Nanobody substitutions against a PadR domain protein

The target is the transcription regulator PadR N-terminal domain-containing protein from Bacteroidetes bacterium CG12_big_fil_rev_8_21_14_0_65_60_17.

Target sequence: MSTKSLTGASITAVILSILQNGDSYGYDIISQVRERSGSQIEWKAGSLYPVMHRMQTNGWIEDYWLEPEGERRRRYYRITEKGRTALAQERQKWMMFHNILVGLWGDTGPVPEAS

Starting nanobody, numbered sequentially along the chain: QVQLVESGGGPVEAGGSLRLSCAASGRTSDIVAMAWFRQAPGKEREFLSVLYLGINKTSIADSVKGRFTMSRDPAKITVYLQMNGLKPEDTAVYYCAALTPGRISRVTRPESYADWGQGTQVTVSS

Predicted structure:
């Protein structure tokens, strides 16, 4: 599944969730998504960085340069307080949809098995 | 603005151990890394170790590797320097420093750090 298969809101929530767990850089973010999706989602840098740029413009993330001892100098990103607020709002929307769907599925009994 | 307070220094016999603490307060949300330096009389500040808060990684200078270990309290912005096998040449004022975001951050250079503690004296007797 490519970045083109996801909505912008979904991509943003994934990135903010990753950064909420620790600061990271672009290639590491791509690697984490690949690993967590069992290689079903393979983001490309050319698709990721425009999203990251918009998130910076919105004030949800910020960057800094860091050269950890014995490692390459990289552009790290961290979630801001505004970004944490944006993530919380997105989670709230997902929980609302989840509750609506679970209620509707419960009203019709067990979920039919897909063919 | 970040305030840093070191503690745990004092006199110790050669071969002994000390554990230094550095507590950060104030505007701590901007801190990227916390580091330990020391300054012996007549010498320049020497980098000892750094803990990168955002990426959960620690680095330690070769000169003290194997004897000194840096760690953190996950519940608060406090870092520790465990010093084992202390020698008279370890006698110095030990400083805690905090790195905040900047355009270029060279973690082993004192000039990269904007916030410093007042230091804690460690004196190793033979």
């Amino acid at each position: 599944m490519s970045t083109k298969s996801l909505t912008g809101a979904s991509i943003t929530a994934v990135i903010l969730s990753i950064l909420q767990n620790g600061d990271s850089y672009g290639y590491d973010i791509i690697s984490q998504v690949r690993e967590r999706s069992g290689s079903q989602i393979e983001w490309k840098a050319g698709s990721l960085y425009p999203v990251m740029h918009r998130m910076q413009t919105n004030g949800w993330i910020e960057d800094y340069w860091l050269e950890p001892e014995g490692e390459r100098r990289r552009r790290y990103y961290r979630i801001t307080e505004k970004g944490r607020t944006a993530l919380a709002q997105e989670r709230q929307k997902w929980m609302m949809f989840h509750n609506i769907l679970v209620g509707l599925w419960g009203d019709t009994g067990p979920v039919p098995e897909a063919s | 603005q970040v305030q840093l307070v070191e503690s745990g220094g004092g006199p110790v016999e050669a071969g002994g151990s000390l554990r230094l603490s550095c507590a950060a307060s104030g505007r701590t949300s901007d801190i990227v890394a916390m580091a330990w330096f020391r300054q012996a009389p007549g010498k320049e500040r020497e980098f000892l170790s750094v803990l990168y808060l955002g990426i959960n990684k620690t680095s330690i200078a070769d000169s003290v590797k194997g004897r000194f270990t840096m760690s953190r309290d996950p519940a608060k912005i406090t870092v520790y320097l465990q010093m084992n096998g202390l020698k008279p040449e370890d006698t110095a004022v030990y400083y805690c420093a905090a790195l905040t975001p900047g355009r270029i951050s060279r973690v082993t250079r004192p000039e990269s750090y904007a916030d410093w503690g007042q230091g804690t004296q460690v004196t190793v007797s033979s």

All structures and binding outcomes here are model predictions, so experiments could tell a different story.

1. What S to Y at position 29 and R to V at position 103 produce is weaker predicted binding than the starting design. Binder S29 in CDR1 only grazes target R78, and R103 in CDR3 only grazes target W65. The variant cannot be placed reliably on the target, and those light contacts don't reveal which substitution is responsible.

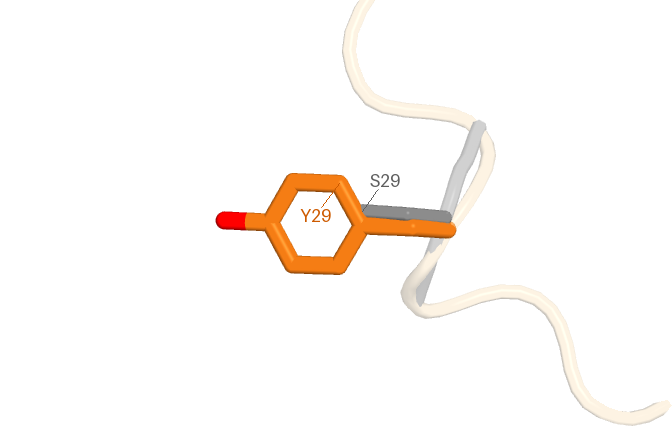
S to Y at position 29 overlaid on the earlier pose, with the old side chain gray and the new one orange; target residues, blue in close-ups, are too distant to appear. These views use one predicted model apiece and draw its polar contacts as dashes; the text counts only contacts that most of the models share.

2. Benchmarked against the starting design, the variant with S to G at position 105 ranks about equally for predicted binding. This CDR3 serine brushes target W65 and E67, while glycine makes no lasting contact. The serine side chain apparently contributes little here, and the starting design stays.

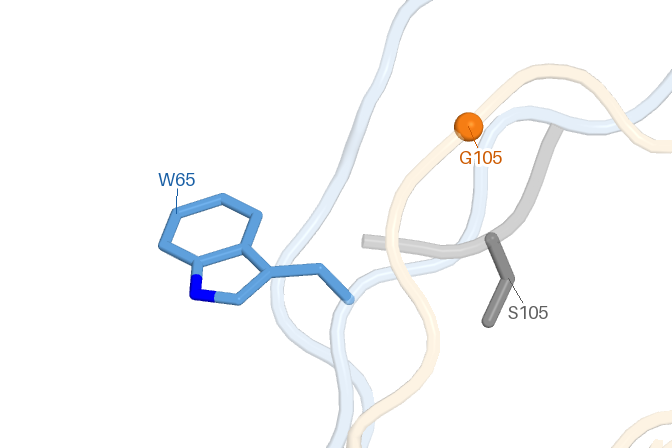
S to G at position 105, with target W65.

3. A binder with K to R at position 57 and A to D at position 114 is predicted to be comparable to the starting design. In CDR2, K57 rests against target E71 and forms a salt bridge with it; arginine keeps the positive charge and the bridge, without the packing. Position 114 makes no steady contact either way, while binder I104 settles against target R73. Neither substitution is kept.

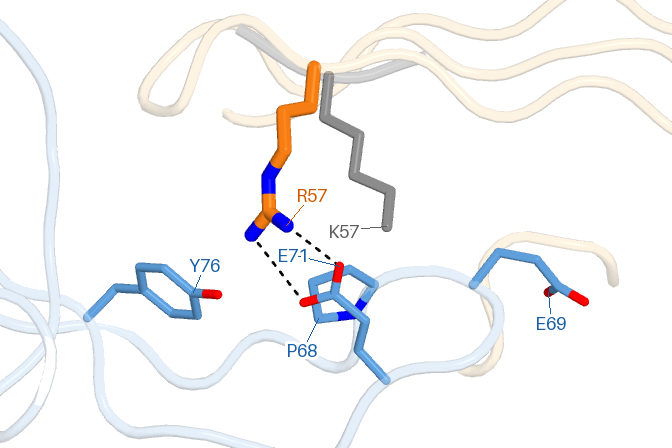
K to R at position 57, with target P68, E69, E71 and Y76.

4. When G to T at position 54 is introduced, the modelled complex is weaker than the starting one. G54 in CDR2 forms a backbone-to-backbone hydrogen bond with target D23, and the variant has no dependable binding pose. Glycine allows close approach and unusual backbone angles, so a branched threonine may crowd the target or distort the loop.

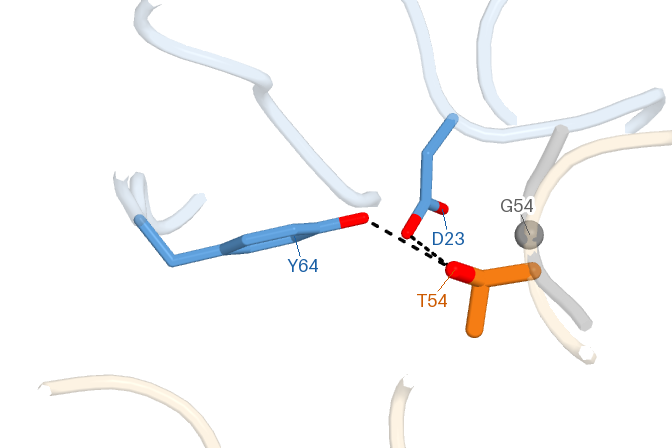
G to T at position 54, with target D23 and Y64.

5. Predicted affinity following Y to K at position 52 and S to F at position 105 turns out far lower than at the start. The CDR2 residue Y52 lies against target L66 and P68 and hydrogen bonds to the backbone of E69, whereas binder S105 is only lightly engaged. Lysine lacks a flat ring to cover that nonpolar patch, which is a plausible cause. However, the variant's pose is uncertain, and the bulky F105 could contribute too.

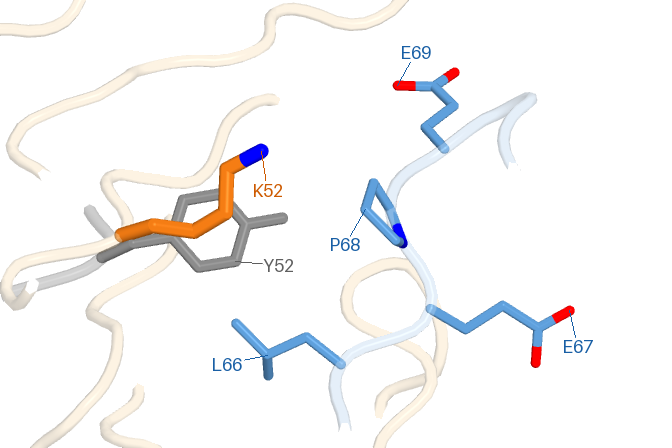
Y to K at position 52, with target L66, E67, P68 and E69.

6. L to M at position 99, set against the starting design, computes as roughly equivalent. L99 in CDR3 just reaches target L66, and methionine holds no steady contact, suggesting that this touch matters little. Leucine stays.

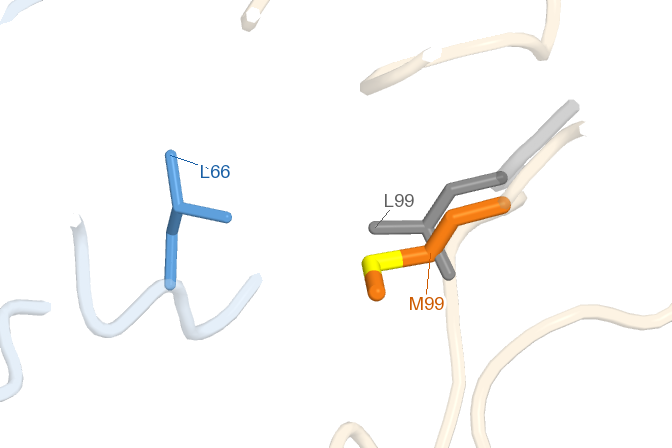
L to M at position 99, with target L66.

7. V to A at position 32 with I to S at position 104 produces weaker predicted binding than the start. Binder V32 in CDR1 sits against target Y64, while I104 skims target R73. Both replacements remove hydrophobic surface, and alanine may be too short to reach the tyrosine ring, but no trustworthy pose emerges and the two effects can't be separated.

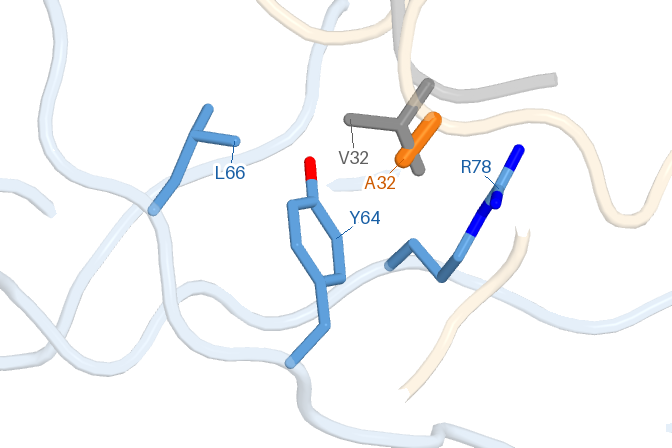
V to A at position 32, with target Y64, L66 and R78.

8. Compared with the starting design, the variant with S to F at position 29, I to L at position 31, Y to R at position 52 and K to P at position 57 ranks far lower for predicted binding. Its placement is unresolved. It gives up the ring that covers target L66 and P68 and the charge that pairs with target E71, and proline may also strain CDR2. The CDR1 changes, where I31 has a backbone hydrogen bond to target R78, can't be judged separately.

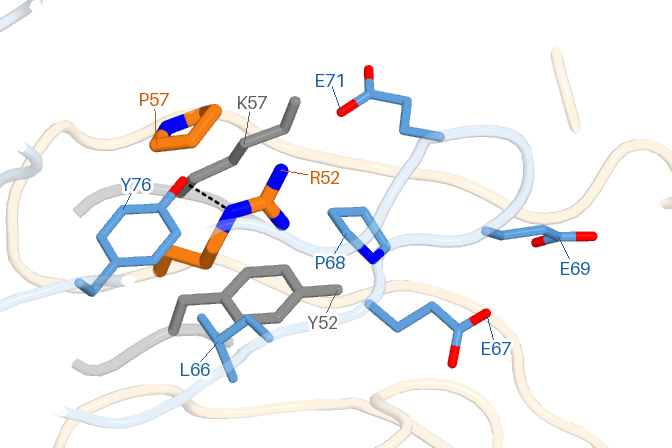
Y to R at position 52 and K to P at position 57, with target L66, E67, P68, E69, E71 and Y76.

9. A binder with S to D at position 29, Y to S at position 52, S to N at position 59 and S to I at position 105 is a weaker predicted hit than the starting design. Originally S59 lies against target E69, while S29 and S105 make only glancing contacts. Serine at 52 is probably too small to cover target L66 and P68, though the other substitutions and the lack of a reliable pose leave the cause open.

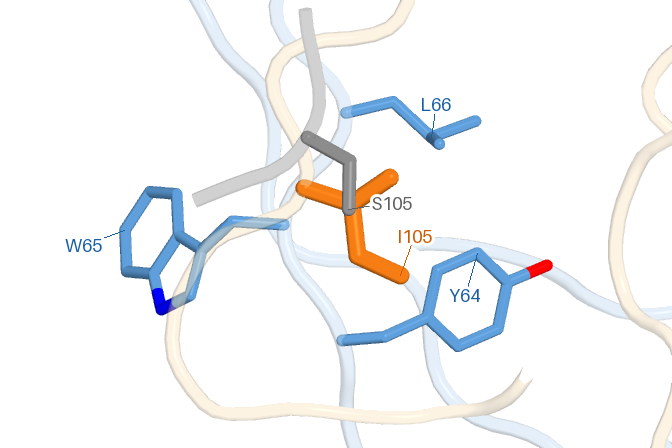
S to I at position 105, with target Y64, W65 and L66.

10. When P to M at position 101 and I to Y at position 104 are introduced, the modelled complex is far tighter than the starting one. In CDR3, P101 contacts only target Y64, whereas M101 lies against E62, Y64 and R78. A long, flexible, nonpolar side chain can fit along both a ring and the carbon stems of charged residues. Y104, like the isoleucine, merely grazes target R73. Elsewhere, binder V32 gains contact with target L66, and S59 a hydrogen bond to target E69. The contacts point toward methionine, but it is not tested alone. Both substitutions enter the best design so far.

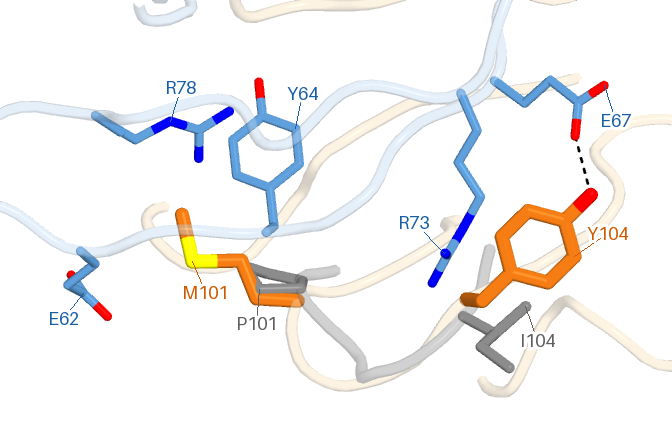
P to M at position 101 and I to Y at position 104, with target E62, Y64, E67, R73 and R78.

11. Predicted affinity following I to L at position 55 turns out higher than for the best design so far. I55 in CDR2 contacts target D23, P68 and Y76; leucine keeps D23 and Y76, and the hydrogen bond from binder S59 to target E69 disappears. These losses don't explain the gain, although leucine's different branching may fit more comfortably. L55 is carried forward.

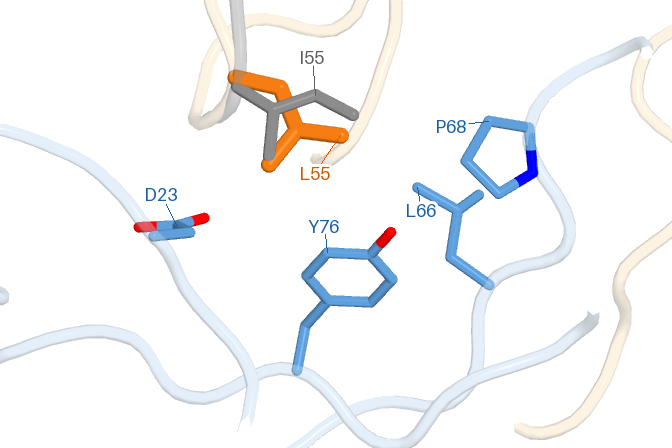
I to L at position 55, with target D23, L66, P68 and Y76.

12. M to Y at position 101, R to L at position 103, Y to F at position 104 and V to W at position 107 together compute as far worse than the best design so far. No convincing complex is found. A rigid tyrosine may not fit where methionine meets target E62, Y64 and R78, and tryptophan may crowd target L66, E67 and E69, which V107 only brushes. Binder R103 and Y104 have little or no contact to lose, though removing a positive charge near this acidic surface could also hurt.

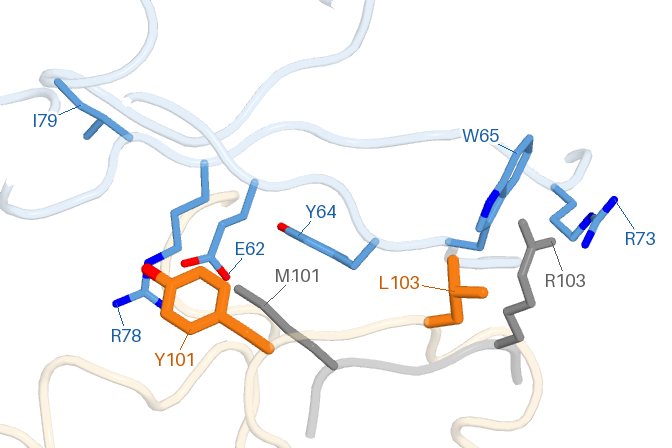
M to Y at position 101 and R to L at position 103, with target E62, Y64, W65, R73, R78 and I79.

13. What Y to H at position 52 produces is far weaker predicted binding than the best design so far. Histidine still meets target P68 but loses L66 and the hydrogen bond to the E69 backbone. Binder V107 now presses against target L66, P68 and E69 without making up the loss. This trial isolates position 52 and suggests that a smaller, more polar ring cannot replace tyrosine's surface and reach, consistent with the lysine, arginine and serine variants.

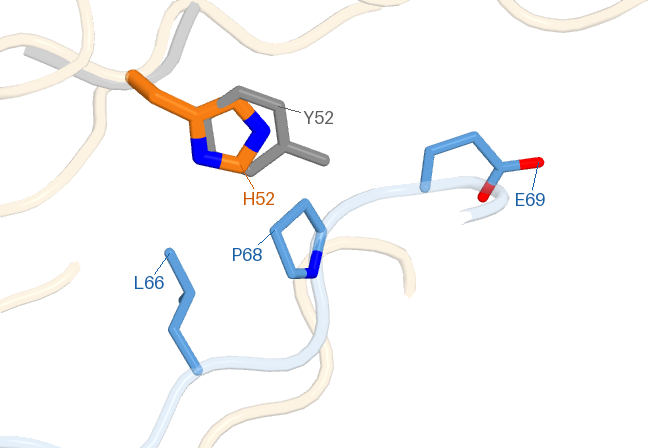
Y to H at position 52, with target L66, P68 and E69.

14. Benchmarked against the best design so far, the variant with I to L at position 31, K to R at position 57, T to R at position 100 and Y to K at position 104 ranks higher for predicted binding. Position 31 keeps its backbone hydrogen bond to target R78, 57 keeps its salt bridge with target E71, and 100 and 104 have no stable contact before or after. The differences lie elsewhere: binder S105 gains packing with target W65 and a hydrogen bond to R73, binder R106 settles against target E67, and binder D30 no longer sits close to the like-charged target E62. Added positive charge may suit this acidic site, or CDR3 may shift favorably, but no single substitution can take the credit. All four are kept.

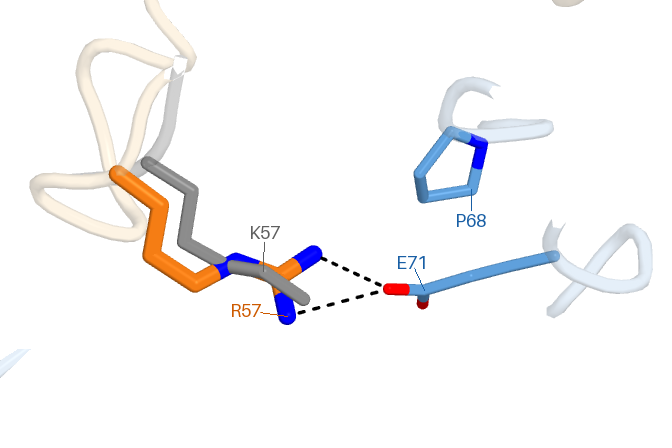
K to R at position 57, with target P68 and E71.

15. A binder with V to I at position 32, L to M at position 55, S to V at position 59 and R to Y at position 106 is a far weaker predicted hit than the best design so far. Every replaced residue touches the target: V32 at Y64 and L66, L55 at D23 and Y76, S59 at E69, and R106 at E67. Tyrosine cannot keep R106's salt bridge, and the other changes may disturb close packing, but the pose is too uncertain to say.

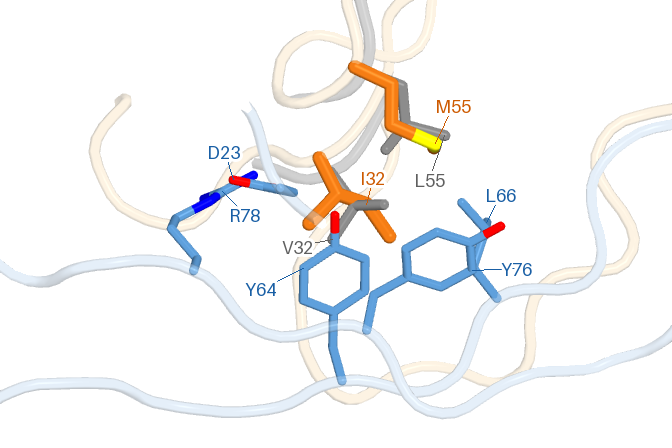
L to M at position 55 and V to I at position 32, with target D23, Y64, L66, Y76 and R78.

The overall best design comes from trial 14. It carries L31, L55, R57, R100, M101 and K104, has a confidently modelled interface, and is predicted to bind far better than the start.

Final sequence: QVQLVESGGGPVEAGGSLRLSCAASGRTSDLVAMAWFRQAPGKEREFLSVLYLGLNRTSIADSVKGRFTMSRDPAKITVYLQMNGLKPEDTAVYYCAALRMGRKSRVTRPESYADWGQGTQVTVSS

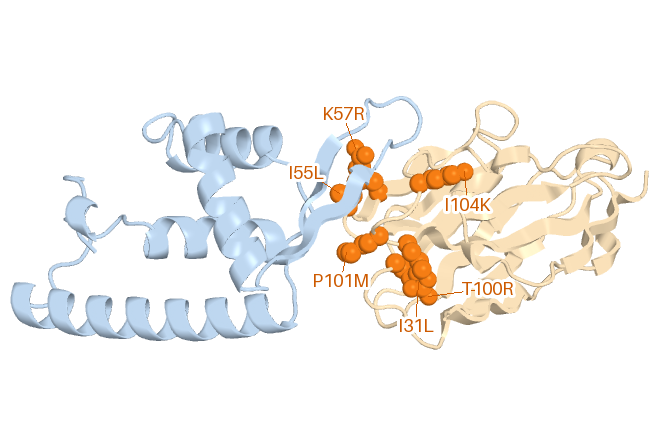
The final complex, with the target pale blue, the binder pale orange and side chains that differ from the start as orange spheres.

The predictions favor a binder that covers the target's nonpolar Y64, L66 and P68 and offers positive charge to the surrounding glutamates. The clearest preferences, each tested alone, are in CDR2: tyrosine at 52 for packing and a hydrogen bond, glycine at 54 where the backbones meet, and leucine over isoleucine at 55. With less direct evidence, they favor a flexible methionine at 101 and a compact valine at 32, both against target Y64.

Around that core, lysine or arginine at 57 pairs with target E71, and arginine at 106 with target E67. Binder S29 and L31 hold target R78 through backbone hydrogen bonds, while the small residues S59, S105, V107 and T108 line the target stretch from W65 to E69. The predictions argue against replacing Y52 or putting a branched residue at 54. More tentatively, they disfavor removing the positive charges at 57 and 106, or adding bulky aromatics at 29, 101, 105 or 107.